# Mutating a minibinder against a Mov34/MPN/PAD-1 family protein

A phenylalanine on a strand near the N terminus is the landmark of this site, on a Mov34/MPN/PAD-1 family protein from Gammaproteobacteria. Around it lie a leucine, a histidine, several arginines and the target's aromatic C-terminal tail.

Target sequence: MSELVSTKDGNIFVRIEEDVIKVLEGHRQLTLNQPESGGILIGEYRGPHLNVIKVTTPNDGDIQSRFRFFRRSKQHQSIASKIWKESNETQTFIGDWHTHPEDHPRPSSIDITDWKRKLGNRKMVVIIQGRVSRWYGVWDGDKLIEARKERGFF

Starting binder, 69 residues: VNSSEYEKVREEIDDVFENTFPLLPPAARAEDVSAMSPSARKAYQKVNKKFKKKIKKLLDKLEELLEKQ

Co-folded model of the target and the binder:
């Protein structure tokens, strides 16, 4: 099922489509040797709010290890450009995701530093998929705002 | 969980997203809002206020249903 997420200040809603959630859950680090996974989030802006519709996954150009995912492949950008064109210029790059091997993830200082460097001055969704739960954040163009899944969305 | 009442509230939330959400212009950056004409910004703020109020009301109802289960 889809999820609804909100920032702690109640001002930004993020809708996450079911197909996106299924992909994230399919990449959970459930075994000791499973590498960290990641990709980009694609969707649309609606006022201050976001709708996450599609997600990319690792491919040959990316570098994966148990503790780090380096998104290097140009295929992520190509997929985003194709979707942007096919959606009549409404669906675009709106975020980043990766996995953590713990059950209930939180961003590391490395994660935060990477996001500050990569995300620029645009509002973005960031998601960390753990083994059991997901951590959600909204980058507002300057700082990271923690978000949470609304109760009643399974 | 009473699935009939739960599903109805979830459908109402989806209806708000289908009917009100498309009326909000993209605003990825702060300057996207400040670049609007005064009338466009006022219309945007009115729609956004209505959207948030509807969603928060439905979320409160959803939470109430879960507490009864």
């Amino acid at each position: 099922m889809s999820e609804l997420v909100s920032t702690k200040d109640g001002n930004i809603f993020v809708r996450i489509e079911e197909d996106v959630i299924k992909v994230l859950e399919g990449h959970r680090q459930l075994t000791l040797n499973q590498p960290e996974s990641g990709g980009i989030l694609i969707g649309e802006y609606r006022g201050p709010h976001l709708n996450v519709i599609k997600v990319t996954t690792p491919n040959d150009g990316d570098i994966q290890s148990r503790f780090r995912f380096f998104r290097r492949s140009k295929q992520h950008q190509s997929i985003a450009s194709k979707i942007w064109k096919e959606s009549n210029e409404t669906q675009t790059f709106i975020g980043d995701w990766h996995t953590h091997p713990e059950d209930h993830p939180r961003p590391s200082s490395i994660d935060i530093t990477d996001w500050k460097r990569k995300l620029g001055n645009r509002k973005m969704v960031v998601i960390i998929q753990g083994r059991v739960s997901r951590w959600y954040g909204v980058w507002d163009g300057d700082k990271l705002i923690e978000a949470r899944k609304e109760r009643g969305f399974f | 969980v009473n699935s009939s009442e739960y599903e109805k509230v979830r459908e109402e939330i989806d209806d708000v997203f289908e009917n009100t959400f498309p009326l909000l212009p993209p605003a990825a950056r702060a300057e996207d809002v400040s670049a609007m004409s005064p009338s466009a910004r006022k219309a945007y703020q009115k729609v956004n206020k209505k959207f948030k109020k509807k969603i928060k009301k439905l979320l409160d109802k959803l939470e109430e249903l879960l507490e009864k289960q």

All structures and outcomes here were predicted by modelling, and none was measured in the lab.

In the starting model, the binder's first helix lay against target Leu4, Arg15 and Arg46. The following loop ran past target Tyr45, Gly47 and Lys123, and the third helix crossed target His49 and Phe13 to reach the tail around Phe153. A script chose the mutations, all in the binder. Each candidate was made from, and compared with, the best design so far, called the working design.

## Pro25Tyr/Ala27Leu

Pro25Tyr/Ala27Leu was predicted to be tolerated, leaving the working design unchanged. Pro25 had made a backbone hydrogen bond with target Gly47, whereas Tyr25 found no steady partner. Leu27 rested against Gly47 as the alanine had. Extra bulk in this loop apparently bought nothing.

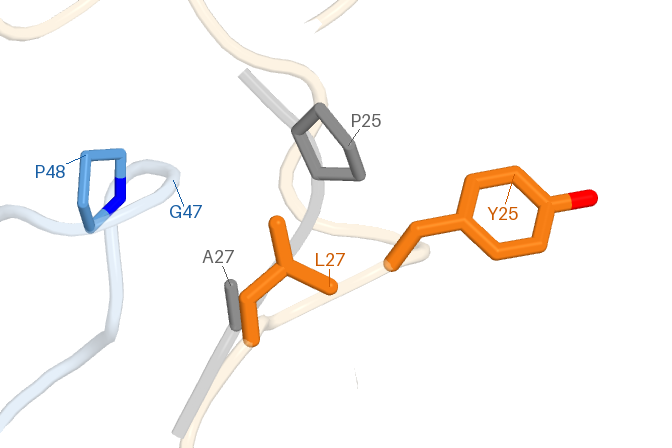
Pro25Tyr and Ala27Leu near target Gly47 and Pro48, with old side chains gray, new ones orange and target residues blue. These views use one predicted model apiece and draw its polar contacts as dashes; a bond that most other predictions lack is treated as absent in the text.

## Pro25Arg/Ala27Asn/Leu66Trp

Pro25Arg/Ala27Asn/Leu66Trp scored about level with the working design and was not kept. Both loop positions lost target Gly47, and Arg25 only grazed target Asn88 and Glu89. Trp66 lay against target Phe154 instead of Arg151 and Gly152, while binder Phe17 gained target Arg46 and Leu50. Gains and losses may have cancelled.

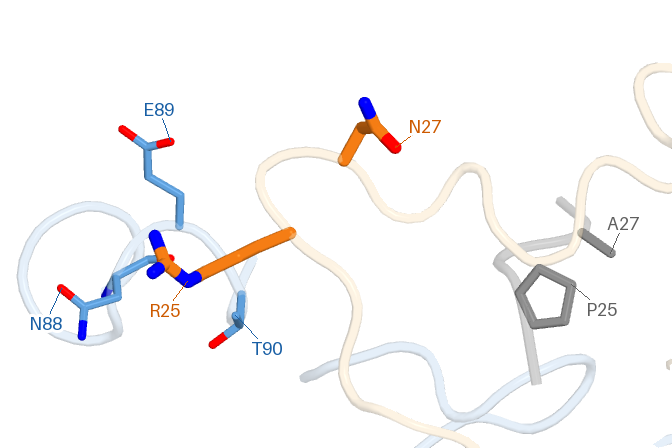
Pro25Arg and Ala27Asn near target Asn88, Glu89 and Thr90, with the old binder overlaid on the new pose.

## Arg10Tyr/Leu59His

The Arg10Tyr/Leu59His candidate was inferior by the score. Arg10 had hydrogen-bonded to the backbone of target Ser2 and leaned on Phe153, but Tyr10 reached only Met1. Leu59 had nestled among target Leu4, Phe13, Glu150 and Phe153, and His59 kept only Glu150, with a new hydrogen bond. That bond was probably poor compensation for the hydrophobic packing, though either mutation could have been responsible.

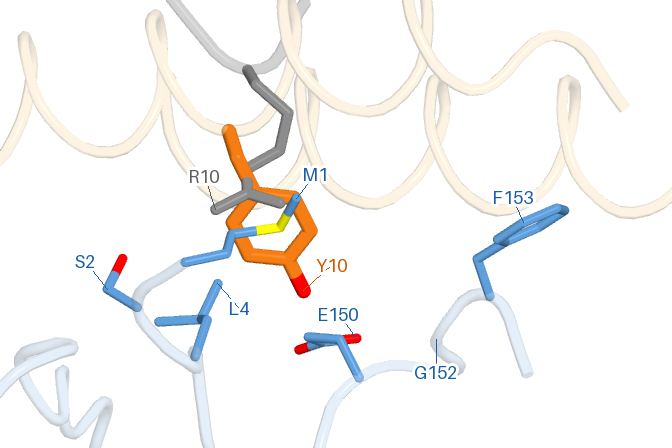
Arg10Tyr with target Met1, Ser2 and Phe153 among the surrounding residues.

## Pro25Glu/Pro26Ala/Ile55Met

Pro25Glu/Pro26Ala/Ile55Met made no clear difference to the score and was set aside. Glu25 lost the backbone bond to target Gly47, and position 26 remained marginal to the interface. Met55 covered target Phe13 as isoleucine had, a conservative exchange of hydrophobic side chains.

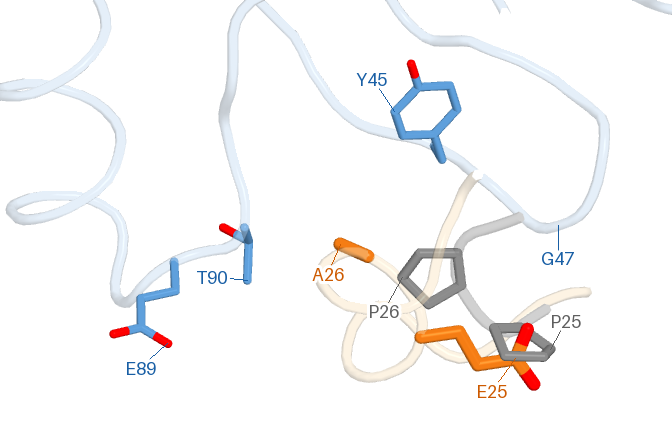
Pro25Glu and Pro26Ala with target Tyr45, Gly47, Glu89 and Thr90.

## Phe17His/Pro26Ser/Leu62Tyr

Phe17His/Pro26Ser/Leu62Tyr was predicted to be severely damaging. The binder could no longer be placed reliably, so its new contacts were unknown. Phe17 had sat against target Leu4 and Arg15, and Leu62 against Gly152 and Phe153. Since Pro26 had already been replaced without harm, the more polar His17 and the bulkier Tyr62 were the likelier causes.

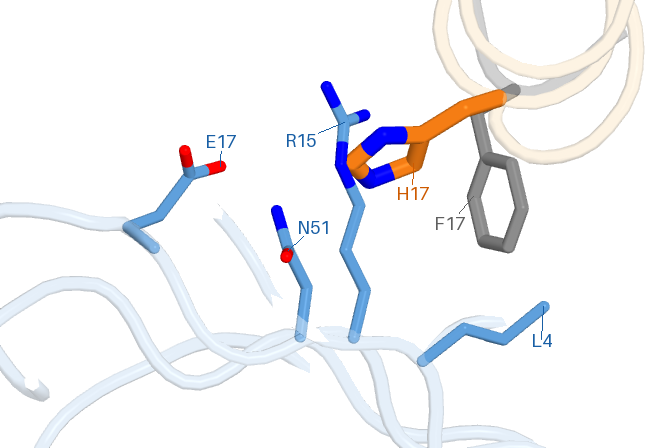
Phe17His overlaid on the earlier pose, near target Leu4, Arg15 and Asn51.

## Tyr6Lys/Phe51Leu/Lys52Asn

With Tyr6Lys/Phe51Leu/Lys52Asn, the candidate was far inferior by the score, and its binding position was uncertain. Tyr6 had hydrogen-bonded to the backbone of target Gly152. Phe51 and Lys52 had both lain against target His49, with the lysine also bonding to Asn11. Two aromatic rings disappeared at once, and their effects could not be separated from that of Asn52.

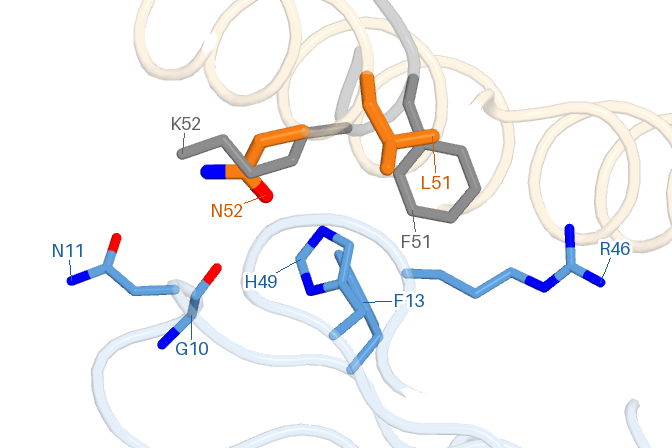
Phe51Leu and Lys52Asn near target Asn11, Phe13 and His49.

## Leu59Tyr/Leu62Ile

The predictions marked Leu59Tyr/Leu62Ile as damaging. Tyr59 kept the leucine's neighbours, target Leu4, Phe13, Glu150 and Phe153, while Ile62 held Phe153 but lost Gly152. So small a change in contacts explained little. The larger ring may have fitted poorly, or the beta-branched isoleucine may have suited the helix less well.

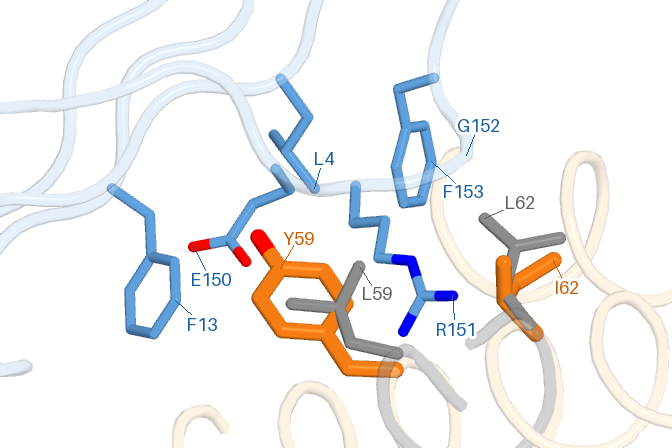
Leu59Tyr and Leu62Ile beside target Leu4, Phe13, Glu150 and Phe153.

## Ala27Pro/Arg29Ala/Glu31Gly

Ala27Pro/Arg29Ala/Glu31Gly was tolerated in the predictions but did not displace the working design. Pro27 left target Gly47, and Ala29 gave up most of the arginine's contact with target Asn121 and Arg122. Position 31 had no steady partner either way. Binder Pro26 picked up target Tyr45 as Ala28 lost it, suggesting an adaptable loop.

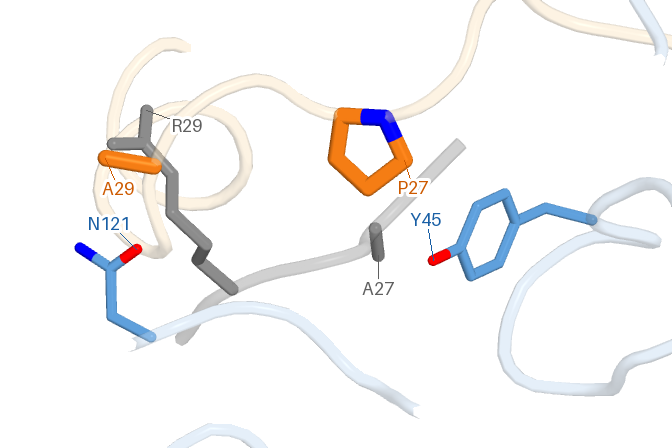
Ala27Pro and Arg29Ala near target Tyr45 and Asn121, with the old binder overlaid on the new pose.

## Glu18Asp/Ala28Arg

Glu18Asp/Ala28Arg was superior by the score and became the working design. Glu18 had formed a salt bridge with target Arg15. Asp18 kept it and added both a salt bridge and a backbone hydrogen bond to target Arg46, while neighbouring Phe17 gained target Arg46 and Leu50.

Arg28 only brushed target Tyr45, where alanine had packed and also made a backbone bond with Lys123. The contacts therefore pointed to the shorter acid sitting well between two arginines, although neither mutation was tried alone.

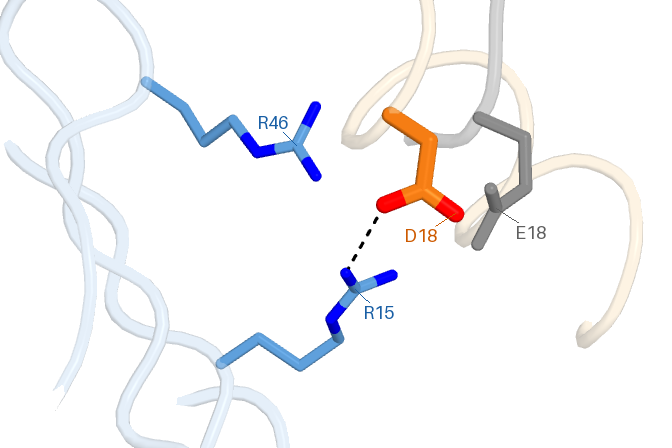
Glu18Asp with target Arg15 and Arg46.

## Pro22Glu/Lys52Leu/Ile55Met

Pro22Glu/Lys52Leu/Ile55Met was predicted to be advantageous, and all three mutations joined Asp18 and Arg28 in the working design. Lys52 had hydrogen-bonded to target Asn11, whereas Leu52 lay against Phe13 alongside Met55. Position 22 had no steady target contact before or after. Binder Ala27 gained backbone bonds to target Gly47 and Lys123 and touched Pro48, while Asp18 lost its backbone bond to Arg46.

More hydrophobic cover for target Phe13 was a plausible reason for the gain, as was a better-seated loop. Ile55Met had appeared earlier in a neutral candidate, but no single mutation could be credited.

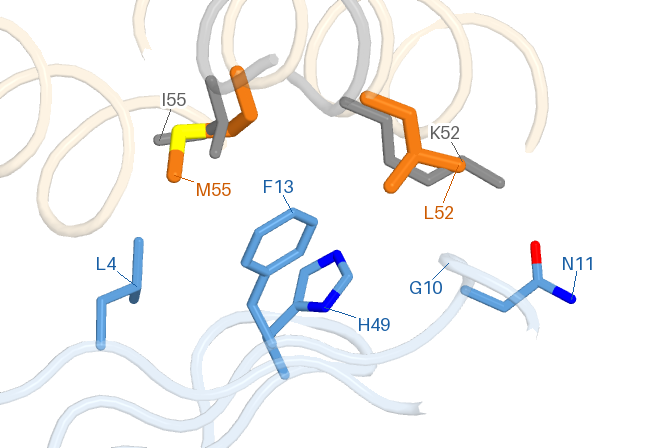
Lys52Leu and Ile55Met near target Asn11, Phe13 and His49.

## Ala30Gly/Lys56Arg/Glu67Lys

Against the updated working design, Ala30Gly/Lys56Arg/Glu67Lys was inferior by the score. None of the three replaced residues had a steady target contact in that design. Arg56 gained a salt bridge to target Glu150, Gly30 skimmed Tyr45, and Lys67 stayed free. However, binder Pro26 lost target Tyr45, and Ala27 lost Pro48 and Lys123. Glycine tends to destabilize helices, so placing it in the short second helix may have unsettled the preceding loop.

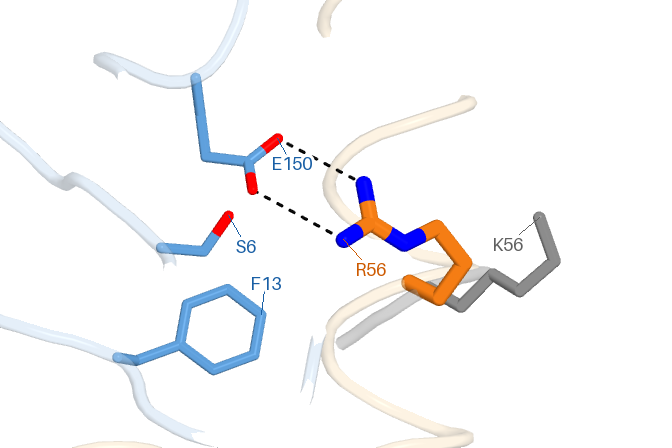
Lys56Arg near target Ser6, Phe13 and Glu150.

## Ala30Gly/Lys56Arg/Glu63Arg

Ala30Gly/Lys56Arg/Glu63Arg was predicted to be damaging. Glu63 had formed a salt bridge with target Arg151, and Arg63 instead lay against that like-charged residue. Arg56 bonded to the backbone of target Gly10 this time. With Gly30 present, the loop again slipped from target Tyr45 and Pro48, so the charge reversal was only one possible cause.

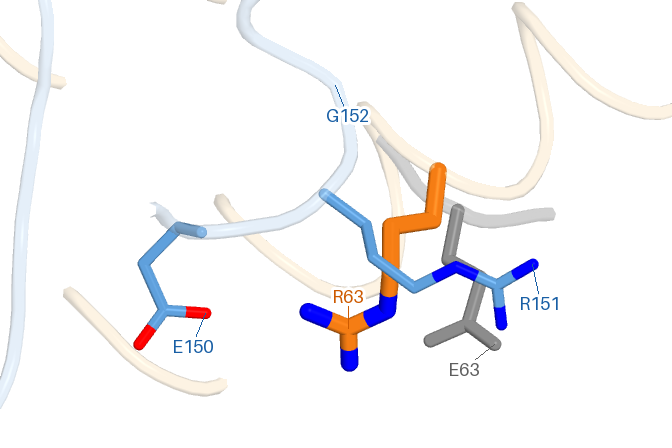
Glu63Arg with target Glu150, Arg151 and Gly152.

## Ala30Gly/Glu67Lys

By the score, Ala30Gly/Glu67Lys was inferior to the working design. Neither position made a firm target contact before or after, yet binder Pro26 lost target Tyr45, and Ala27 lost Gly47 and Pro48. The decline thus occurred without Lys56Arg, consistent with an indirect effect of the glycine.

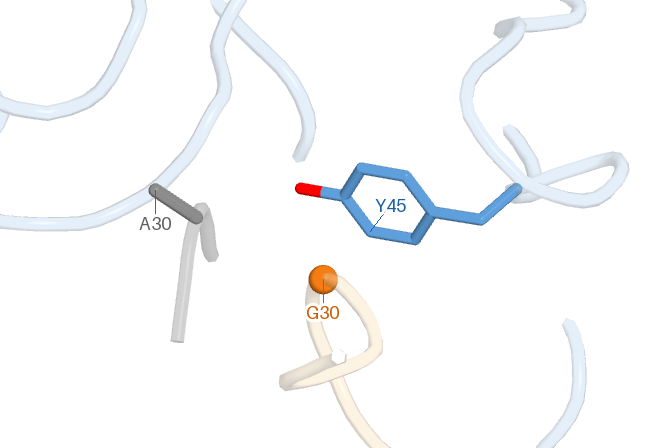
Ala30Gly near target Tyr45, with the old binder overlaid on the new pose.

## Phe17Glu/Phe21Asp/Ala27Pro

Phe17Glu/Phe21Asp/Ala27Pro came out far inferior by the score, with no dependable placement on the target. Phe17 had been surrounded by target Leu4, Phe13, Arg15, Arg46, His49, Leu50 and Asn51, and Phe21 had covered the stretch from Arg46 to His49. Acids might seem suited to those arginines, but they probably could not replace the rings' broad packing. Proline, though tolerated earlier, also lacks the amide hydrogen that Ala27 may now have used in its backbone bonds.

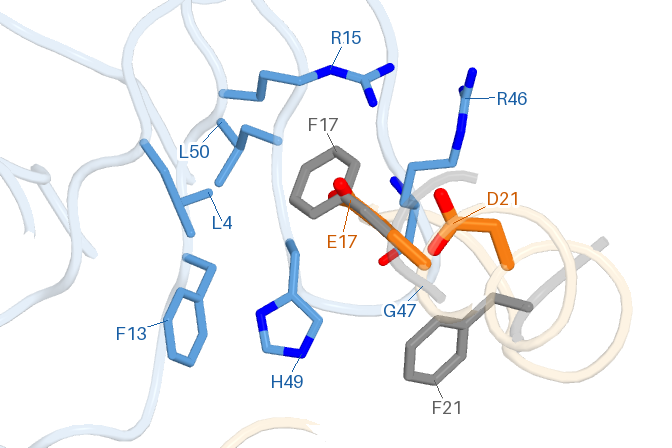
Phe17Glu and Phe21Asp overlaid on the earlier pose, near target Leu4, Arg15, Arg46 and His49.

## Phe17Met/Glu63Arg

For Phe17Met/Glu63Arg, the predicted effect was damaging. Met17 retained only target Leu4 and Arg15, and the nearby salt bridges from binder Asp14 to target Arg15 and binder Asp18 to target Arg46 disappeared. Arg63 paired with target Glu150 in place of the glutamate's bridge to Arg151. Hydrophobicity alone seemed insufficient at position 17, though the charge reversal may have contributed.

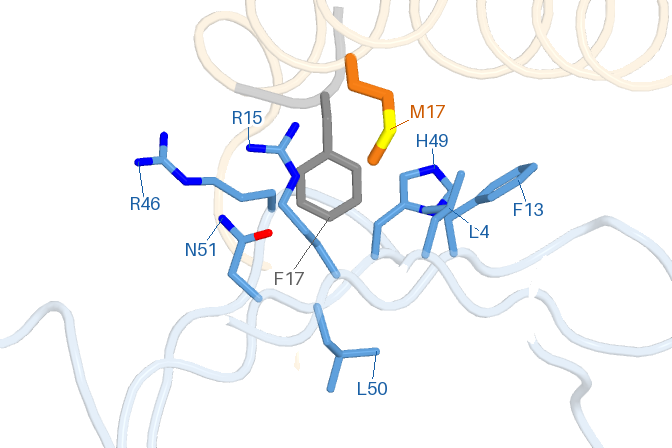
Phe17Met among target Leu4, Phe13, Arg15, Arg46 and His49.

## Ala30Gly/Asp60Lys

The Ala30Gly/Asp60Lys candidate was inferior by the score. Position 60 had no steady partner with either charge, and Gly30 merely grazed target Tyr45. The binder loop again lost contacts with target Tyr45, Pro48 and Lys123. This strengthened the case against Gly30, although it was never tested alone.

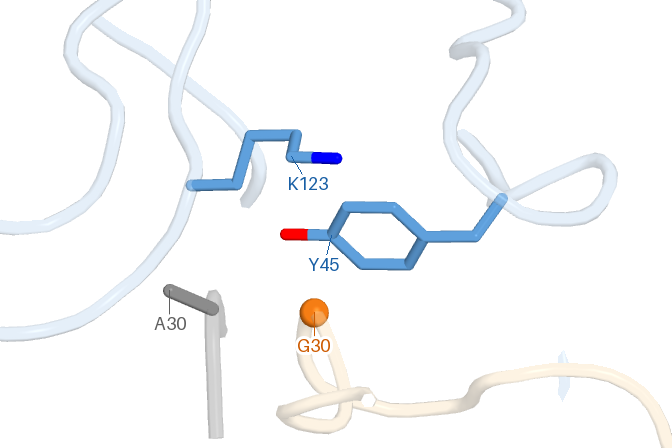
Ala30Gly near target Tyr45 and Lys123, with the old binder overlaid on the new pose.

## Met36Leu/Lys56Arg

Met36Leu/Lys56Arg was predicted to be damaging. Position 36 stayed clear of the interface, and Arg56 gained the salt bridge to target Glu150. Binder Arg29 came close to the like-charged target Arg122, while Pro26 and Ala27 lost contacts with target Tyr45, Gly47 and Pro48. The loop could evidently shift without Gly30, for reasons the contacts did not reveal.

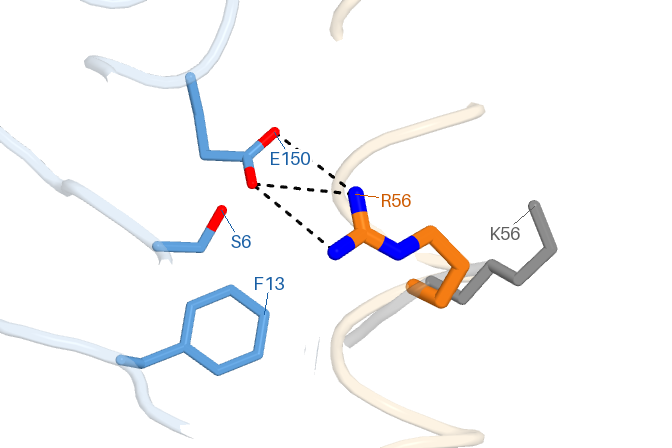
Lys56Arg with target Ser6, Phe13 and Glu150.

## What this target wants from a binder

The best design carried Glu18Asp/Pro22Glu/Ala28Arg/Lys52Leu/Ile55Met. It was far superior to the start by the score, and its interface was predicted with confidence.

Final sequence: VNSSEYEKVREEIDDVFDNTFELLPPARRAEDVSAMSPSARKAYQKVNKKFLKKMKKLLDKLEELLEKQ

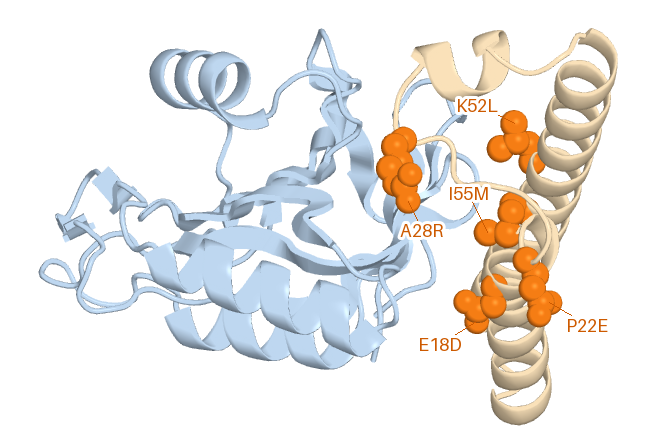
The final complex, with the target pale blue, the binder pale orange and the side chains that differ from the start as orange spheres.

The predictions favored a hydrophobic centre. On the binder's first helix, that meant the rings of Phe17 and Phe21 against the target strands around Arg15, Arg46 and His49. On the third helix, Phe51, Leu52, Met55 and Leu59 surrounded target Phe13, with Leu59 and Leu62 also meeting Phe153.

Around that centre, the predictions favored acids facing target arginines: binder Asp14 at Arg15, Asp18 at both Arg15 and Arg46, and Glu63 at Arg151. Binder Tyr6 and Arg10 added hydrogen bonds to the target backbone near its two ends. Loop positions 25 to 29 accepted varied side chains early on, but the best model used backbone bonds from Ala27 and Arg28 to target Gly47 and Lys123.

The predictions argued against replacing the central phenylalanines, putting polar or bulky rings at positions 59 and 62, reversing the charge at 63, or placing glycine at 30. The extra salt bridge from binder Arg56 never came with an improvement. Because the mutations were always made in groups, these preferences remain inferences about individual positions.